Mutations in a minibinder against an Aeromonas acetyltransferase

The target was a GNAT family N-acetyltransferase from Aeromonas.

Target sequence: MKMERGAWQIRPAGQADADAMAQLFGQLGYPASPAEVGERWGRQDPASEVLLACDGDEVAGVLVWHRLRPLHVAPDWGLISALVVDEGARGAGVGAALLAAAEASALAQGCSQLELSSSLKREGAHRFYLAQGYLERPKRFVKSF

Starting binder: SREGLSPEEKKALKALRRQVMAFLNNAKVYIQAIKKEKDPEKRQRIIEAVQYLRKLILKLVKDHKEDFEKELKEFEKEFKEALASN

Predicted complex (target, then binder):
């Protein structure tokens, strides 16, 4: 049974959140065990930040972003690698709250922009980011090894 | 919540309140950080983060400012006090 009360609290992830993060990443299409996620979290780059949206013990969403330091311009950039809202918590503004928190954190850390790669498989993601003031950019190129 | 609202309106206001409060709670973290930060450049960036969140909050409440009047007044008071603390 879900109890949805009060405001979502946005906080940094800790080691104890590995189970919840694994479940959310699975919903994004990237299944991994809690042990695998916990190991990756423990080896996380200090320039990365993992934010959770919580209501008490319930974790309703996760956002992972990374601070990049390009050599050719002075300001840093931010890159979001994952944003997942639990299916049961959708429509409650969790994604917007997580995104705003990452934007505020990026500003506080001296970033001039925050960018992301959006999966074409995710319905509504395009409209969501446009509504949050993001600009669509041309195609990206990917090569697997 | 307001009296006399339809069930649909009550549900929408509750969802909006959860979202607005999440933004406000996030902003409070940075407001407290302003009070503690000694490096002027870092402090200024934190101030900018609060200003950004304030902009988003005002856009989010939009036509519902009365429903959040107390929360918005407290936010502005806390922000003003933090700015004056250094």
């Amino acid at each position: 049974m879900k109890m949805e009360r009060g405001a979502w609290q946005i906080r940094p992830a800790g080691q104890a959140d590995a189970d919840a993060m694994a479940q959310l990443f699975g919903q994004l299409g990237y299944p991994a065990s809690p042990a695998e996620v916990g190991e990756r979290w423990g080896r996380q780059d200090p320039a990365s930040e993992v934010l959770l949206a919580c209501d008490g013990d319930e974790v309703a969403g996760v956002l992972v972003w990374h601070r990049l330091r390009p050599l050719h311009v002075a300001p840093d950039w931010g890159l979001i690698s994952a944003l997942v809202v639990d299916e049961g918590a959708r429509g409650a503004g969790v994604g917007a709250a997580l995104l705003a928190a990452a934007e505020a954190s990026a500003l506080a850390q001296g970033c001039s922009q925050l960018e992301l790669s959006s999966s074409l498989k995710r319905e509504g993601a395009h409209r969501f980011y446009l509504a949050q003031g993001y600009l669509e950019r041309p195609k990206r190129f990917v090569k697997s090894f | 919540s307001r009296e006399g609202l339809s069930p649909e309106e009550k549900k929408a206001l509750k969802a909006l309140r959860r979202q607005v409060m999440a933004f406000l709670n996030n902003a409070k973290v940075y407001i407290q950080a302003i009070k503690k930060e000694k490096d002027p450049e870092k402090r200024q960036r934190i101030i900018e983060a609060v200003q950004y969140l304030r902009k988003l909050i005002l856009k989010l409440v939009k036509d519902h400012k009365e429903d959040f009047e107390k929360e918005l007044k407290e936010f502005e008071k806390e922000f003003k006090e933090a700015l004056a603390s250094n």

All structures and effects on binding were predicted by computer rather than measured.

The first mutant changed the binder's Ala49 to Glu and Leu53 to Tyr, and one would expect it to bind far more weakly than the baseline, meaning the best design so far. Both original residues, on the binder's second helix, lay against target Ala104, and Leu53 also met target Ala100. The mutant could not be placed reliably. Alanines leave a helix surface shallow and nonpolar, so a charge and a bulky ring may have been hard to accommodate.

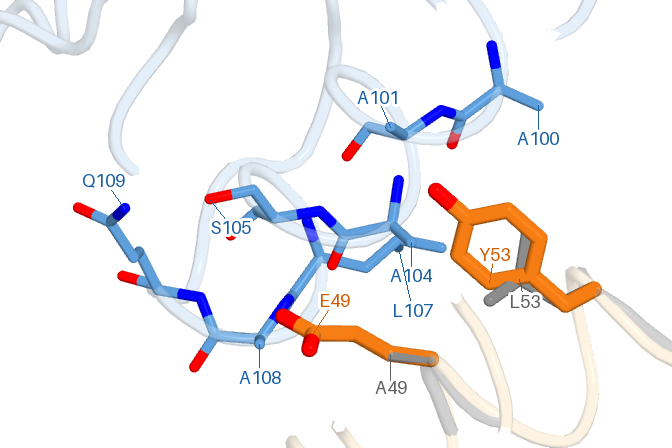
Ala49 to Glu and Leu53 to Tyr overlaid on the baseline pose near target Ala100 and Ala104, with old side chains gray, new ones orange and target residues blue. The close-ups each come from a single predicted structure, whose polar contacts are dashed; a bond that most other predictions lack is treated as absent in the text.

Due to Arg18 to Gln and Asn26 to Lys, both on the first helix, the predicted interaction was undermined. Arg18 had rested on target Trp8, hydrogen bonded to the Gly6 backbone and formed a salt bridge with Asp55, whereas Gln18 held no stable contact. The binder shifted, and Lys26 exchanged target Ala101 for Ala100, a salt bridge with Glu103 and a hydrogen bond to Gln132. These new bonds apparently did not compensate.

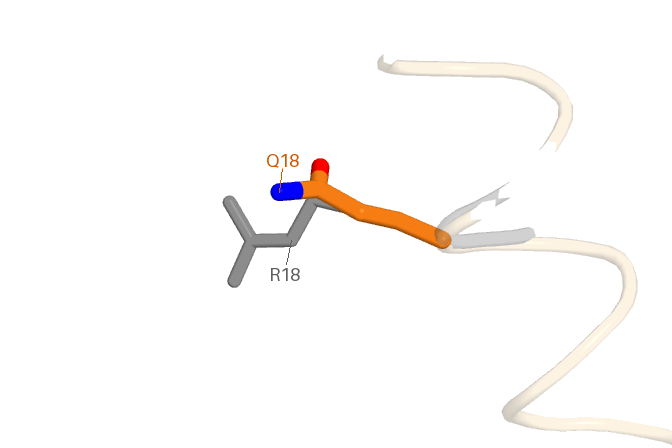
Arg18 to Gln, with the old binder overlaid on the new pose.

Bearing Arg45 to Met and Ala49 to Glu, the binder was predicted to bind much less strongly. The original residues had covered target Ala108 and Ala104, respectively, but no dependable pose remained. Glu49 was shared with the first mutant, which cast suspicion on burying a carboxylate here without proving it responsible.

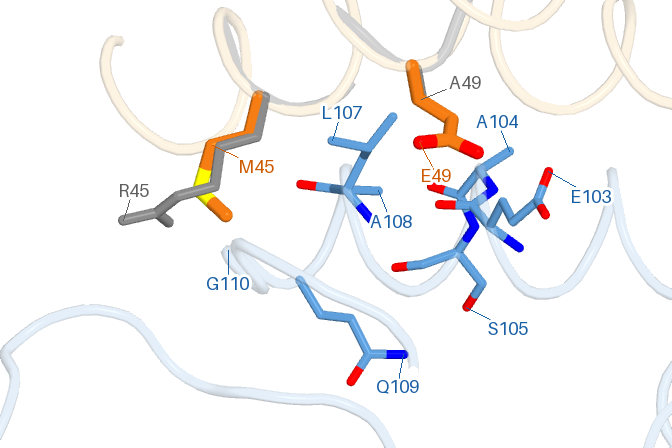
Arg45 to Met and Ala49 to Glu overlaid on the baseline pose near target Ala104 and Ala108.

For Phe23 to Ile, Tyr30 to Phe, Glu48 to Gln and Ala49 to Leu together, predicted affinity was greatly diminished, again without a credible pose. Phe23 had spanned target Ala96, Ala97 and Ala100, while Glu48 only grazed Leu107. Phe30 lacked the hydroxyl with which tyrosine bonded to the backbone of target Ser105, and Leu49 added bulk opposite Ala104. The four effects could not be separated.

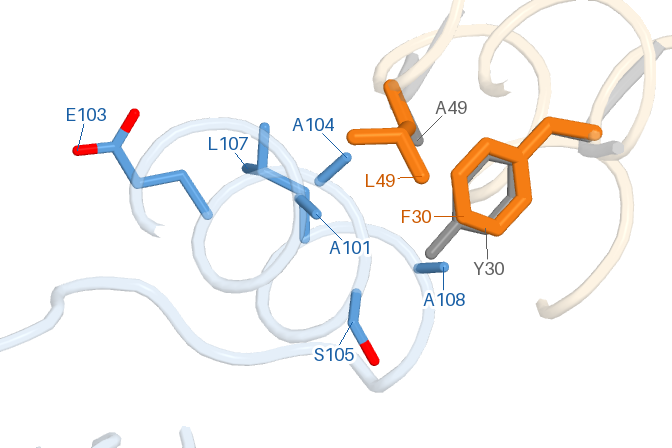
Tyr30 to Phe and Ala49 to Leu overlaid on the baseline pose near target Ala104 and Ser105.

One would expect the mutant with Asn26 to Val and Arg45 to Asn to bind more tightly than the baseline. Val26 kept the contact with target Ala101 and added Ile10, a nonpolar pair plausibly better matched by valine than by an amide. Asn45 still met target Ala108, now joined by the binder's Ala49. This mutant became the baseline.

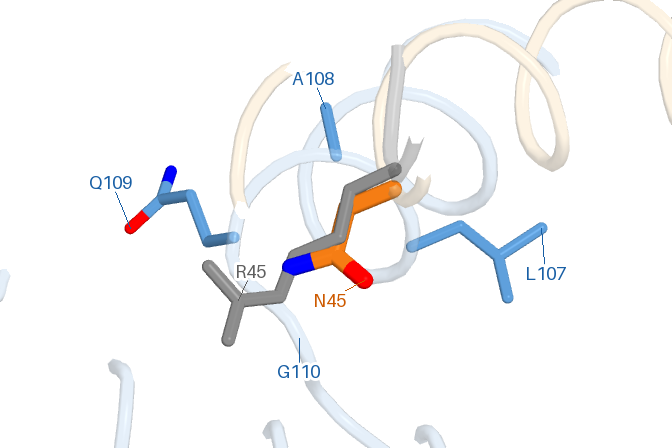
Arg45 to Asn near target Leu107, Ala108 and Gln109.

Due to Gln19 to Phe, on the first helix, the modelled interaction was weakened. The ring extended the original contact with target Gly93 to Ala96 and Ala97, and the binder's Arg17 gained a salt bridge with target Glu4. These added contacts did not explain the loss.

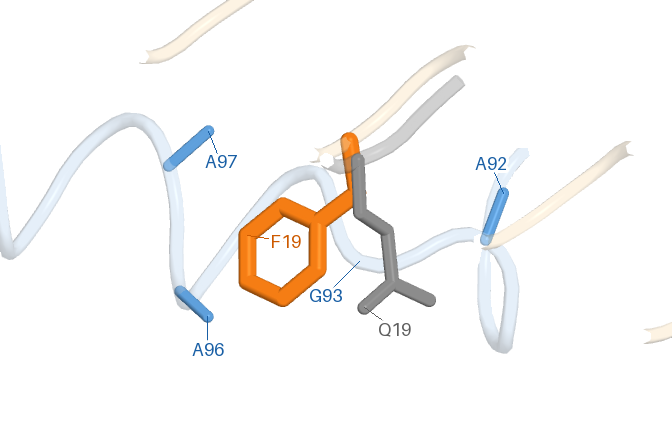
Gln19 to Phe near target Gly93, Ala96 and Ala97.

Bearing Gln19 to Phe together with Asn25 to Gly, the binder was predicted to bind less strongly. This time Phe19 lay against target Trp8 and Gly93, while the binder's Leu53 lost target Ala100. Gly25 gave up asparagine's faint contacts with target Glu4, Ala7, Trp8 and Gln9, and glycine also tends to destabilize helices.

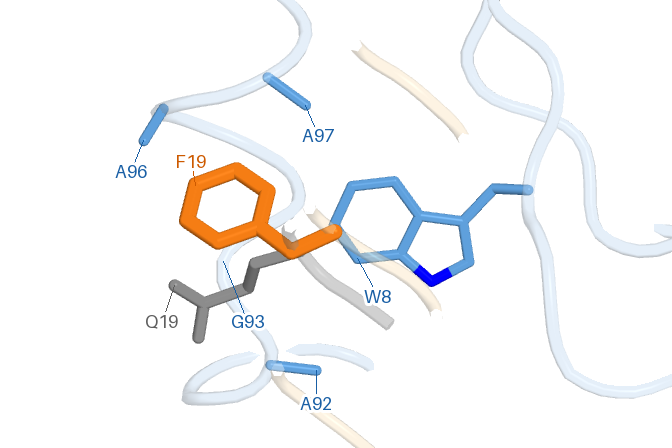
Gln19 to Phe near target Trp8 and Gly93.

With Arg18 to His, Met21 to Ile, Val26 to Ala and Leu53 to His, predicted affinity fell far below the baseline, and the pose was uncertain. Met21 had only skimmed target Glu4 and Ala7, but the other three held substantial contacts. Histidine was probably too short to replace arginine at target Asp55, alanine offered less surface to Ile10, and His53 brought polarity to Ala100 and Ala104.

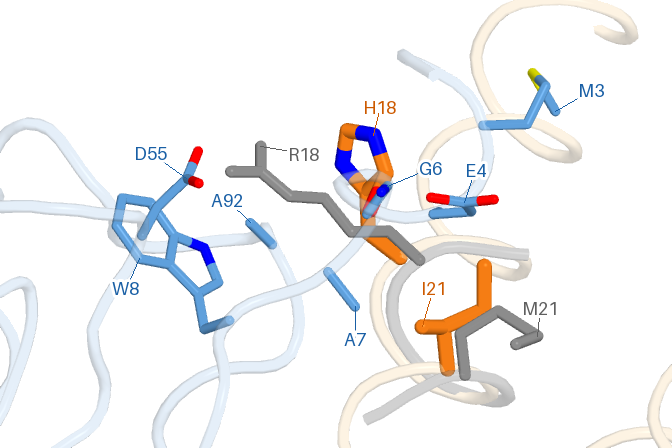
Arg18 to His and Met21 to Ile near target Gly6, Ala7, Trp8 and Asp55.

One would expect the mutant with Asn25 to Gly and Val26 to Phe to bind more weakly. Phe26 reached the same target residues as valine, Ile10 and Ala101, so its bulk brought no new partner. Gly25 again had no lasting contact, and either a looser helix or a crowded ring could have been responsible.

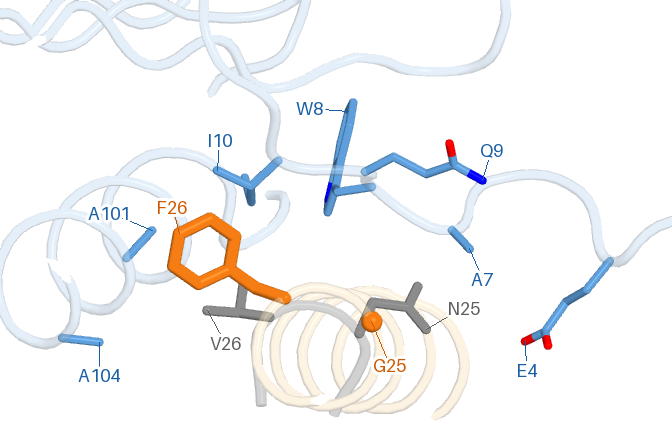
Asn25 to Gly and Val26 to Phe near target Gln9, Ile10 and Ala101.

Due to Met21 to Trp, Ala22 to Val, Asn25 to Arg and Tyr30 to Ile, the computed interaction was severely undermined. Trp21 found no steady partner, Val22 stayed on target Trp8, and Arg25 merely brushed Met3 and Trp8. Ile30 hardly reached target Ala104, abandoning tyrosine's contact with Ala108 and its bond to Ser105. The binder's Arg18 also lost target Trp8 and Asp55, so both ends of the first helix's contact surface seemed to have loosened.

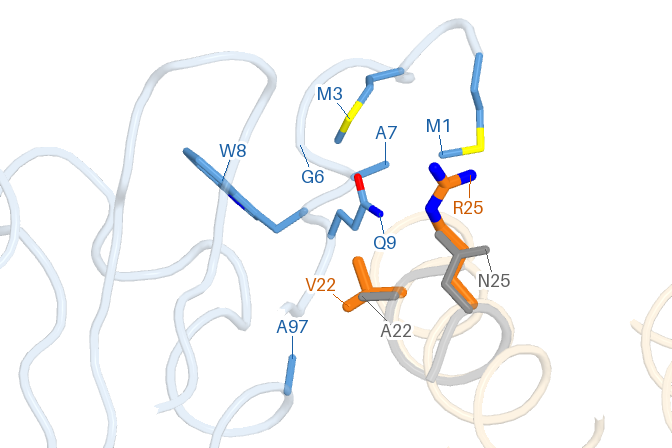
Ala22 to Val and Asn25 to Arg near target Met3 and Trp8.

Bearing the reversal Asn45 to Arg, the binder was predicted to bind with about unchanged strength. Arginine kept the contact with target Ala108 and added a hydrogen bond to its backbone, while the binder's Ala49 lost touch with that residue. Asn45 was retained, but the result pointed to Val26 as the main source of the earlier gain.

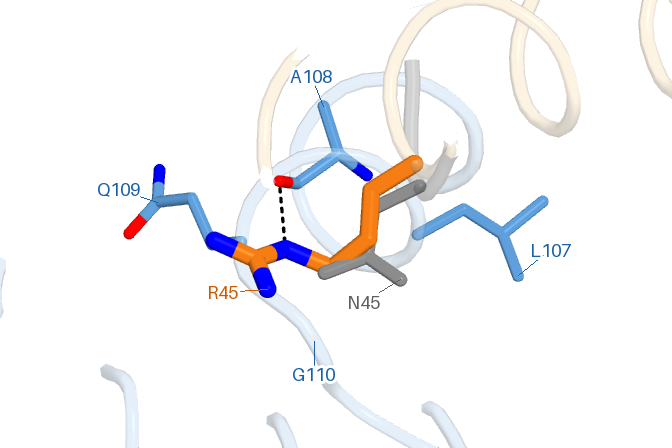
Asn45 to Arg near target Ala108.

For Phe23 to Met, Asn25 to His, Ala49 to Gly and Tyr52 to Phe, predicted affinity was sharply diminished. Met23 kept target Ala97 and Ala100 but not Ala96, and His25 met Gln9. Gly49 lost alanine's snug fit on target Ala104 and Ala108. Phe52 added Ala104 but could not reproduce tyrosine's hydrogen bond to target Glu103, and the binder's Tyr30 lost both its bond to Ser105 and its contact with Ala108. The damage probably had several sources.

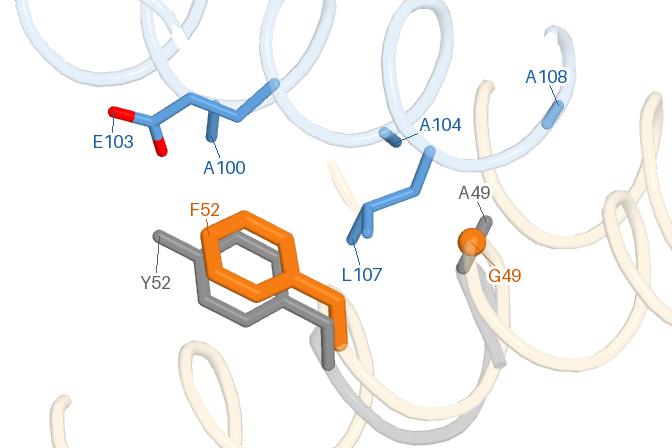
Ala49 to Gly and Tyr52 to Phe near target Glu103, Ala104 and Ala108.

One would expect the mutant with Tyr52 to Phe and Leu53 to Phe to bind far more weakly. No trustworthy pose emerged. Besides removing the hydroxyl that bonded to target Glu103, the pair put a rigid ring where leucine had fitted against Ala100 and Ala104.

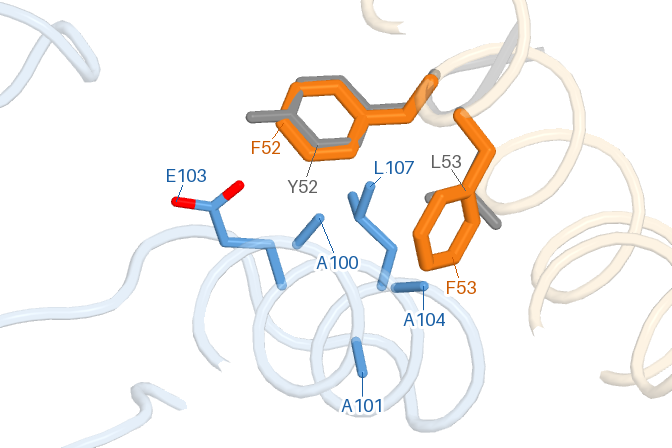
Tyr52 to Phe and Leu53 to Phe overlaid on the baseline pose near target Ala100, Glu103 and Ala104.

Due to Tyr52 to Phe alone, the predicted interaction was weakened. The ring still lay against target Glu103 and Leu107, so the missing hydrogen bond to Glu103 was the likely cost. The loss was smaller than in the preceding mutant, implying that Phe53 had done further harm.

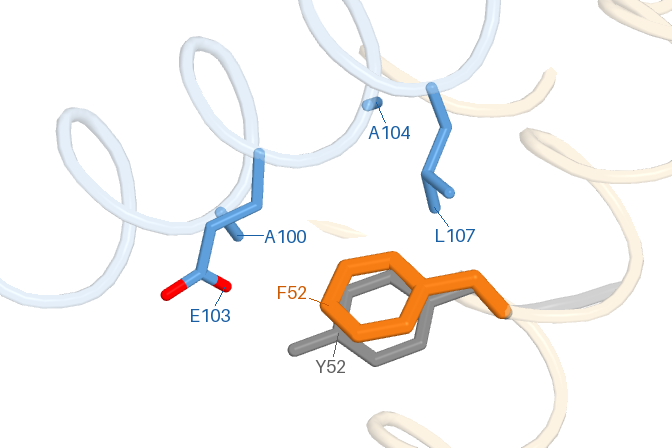
Tyr52 to Phe near target Glu103 and Leu107.

Bearing Phe23 to Gln, the binder was predicted to bind more strongly, and this mutant became the baseline. Glutamine kept target Ala97 and Ala100, gave up Ala96 and formed no new hydrogen bond. The contacts did not account for the gain, although a slender side chain might have sat more easily on this flat surface.

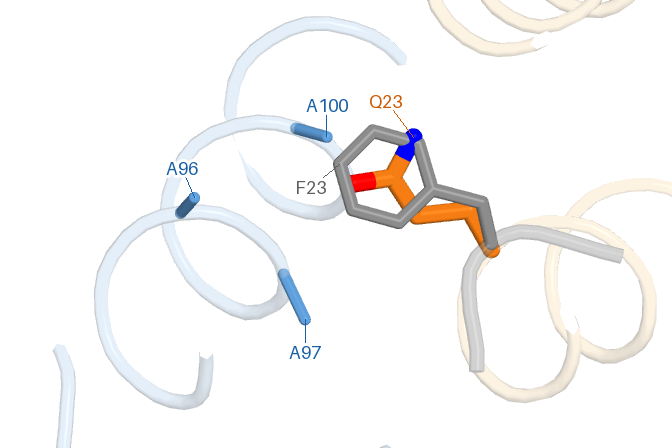
Phe23 to Gln near target Ala96, Ala97 and Ala100.

With Gln51 to Lys, predicted affinity stayed near the baseline. Neither residue at this second-helix position engaged the target steadily, so the added charge presumably had no partner. Gln51 was kept.

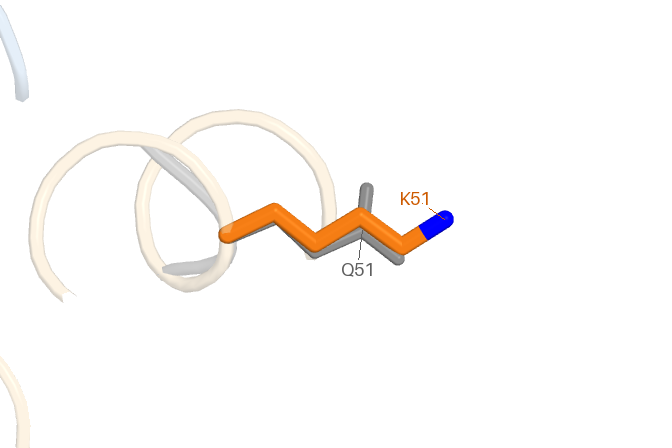
Gln51 to Lys, with no target residue close enough to be drawn.

One would expect the Arg18 to Ile mutant to bind more weakly. Isoleucine lay against target Ala7 and Trp8 but could supply neither the hydrogen bond to Gly6 nor the salt bridge with Asp55, and the binder's Gln23 lost target Ala97. Nonpolar contact alone seemed unable to replace arginine's charged tip.

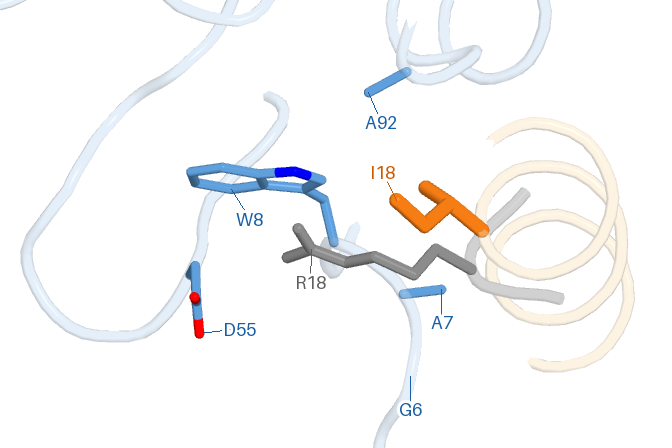
Arg18 to Ile near target Gly6, Ala7, Trp8 and Asp55.

Due to Arg2 to Tyr, Lys28 to Arg, Tyr52 to His and Leu60 to Ala, the predicted interaction was reinforced, and all four were kept. Position 2, in a loop, and the helical positions 28 and 60 had no stable target contact before or after. His52, unlike phenylalanine, preserved the hydrogen bond to target Glu103 as well as the packing on Glu103 and Leu107. The binder's Gln19 gained target Ala96 while Gln23 lost Ala97. No single mutation could be credited.

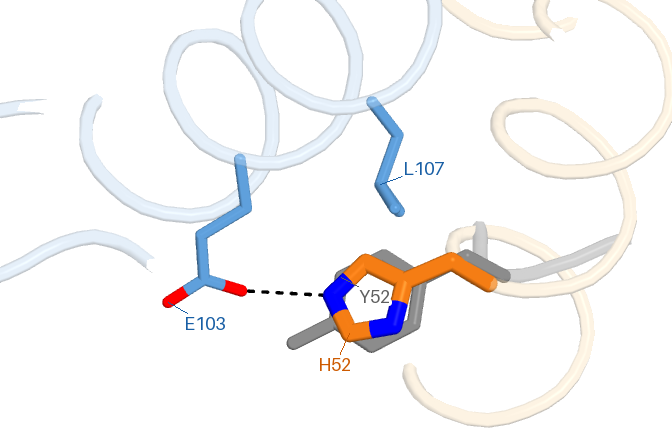
Tyr52 to His near target Glu103 and Leu107.

This mutant was the best overall, with a confidently modelled interface and much stronger predicted binding than the starting design. It carried Tyr2, Gln23, Val26, Arg28, Asn45, His52 and Ala60.

Final binder: SYEGLSPEEKKALKALRRQVMAQLNVARVYIQAIKKEKDPEKRQNIIEAVQHLRKLILKAVKDHKEDFEKELKEFEKEFKEALASN

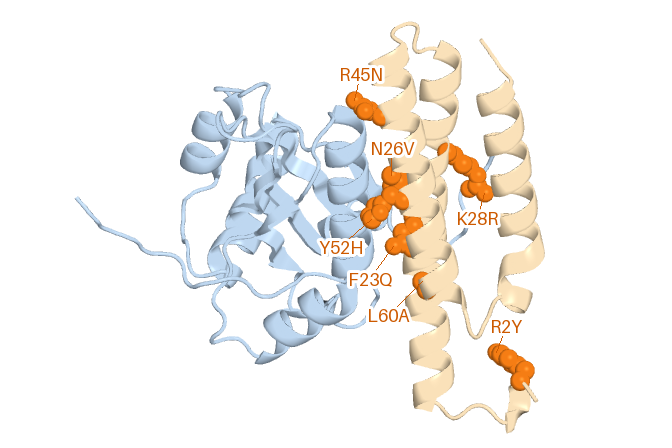
The final complex, with the target pale blue, the binder pale orange and side chains that differ from the start as orange spheres.

The predictions favored two binder helices fitted closely to the target's alanine-rich helix. Compact nonpolar residues suited the center: Val26 on target Ile10 and Ala101, Ala49 on Ala104 and Ala108, and Leu53 and Leu56 on Ala100. Ala22 covered target Trp8, and glutamine was preferred to phenylalanine at binder positions 19 and 23.

Around this center, the favored designs had Arg18 reaching target Gly6 and Asp55, Tyr30 bonding to the Ser105 backbone, and a ring at position 52 able to hydrogen bond to Glu103. Binder positions 45 and 51 tolerated the alternatives tried singly. The predictions argued against losing those polar anchors and, from combined mutations only, against replacing Ala49, putting a ring at position 53 or introducing glycine into the contact helices.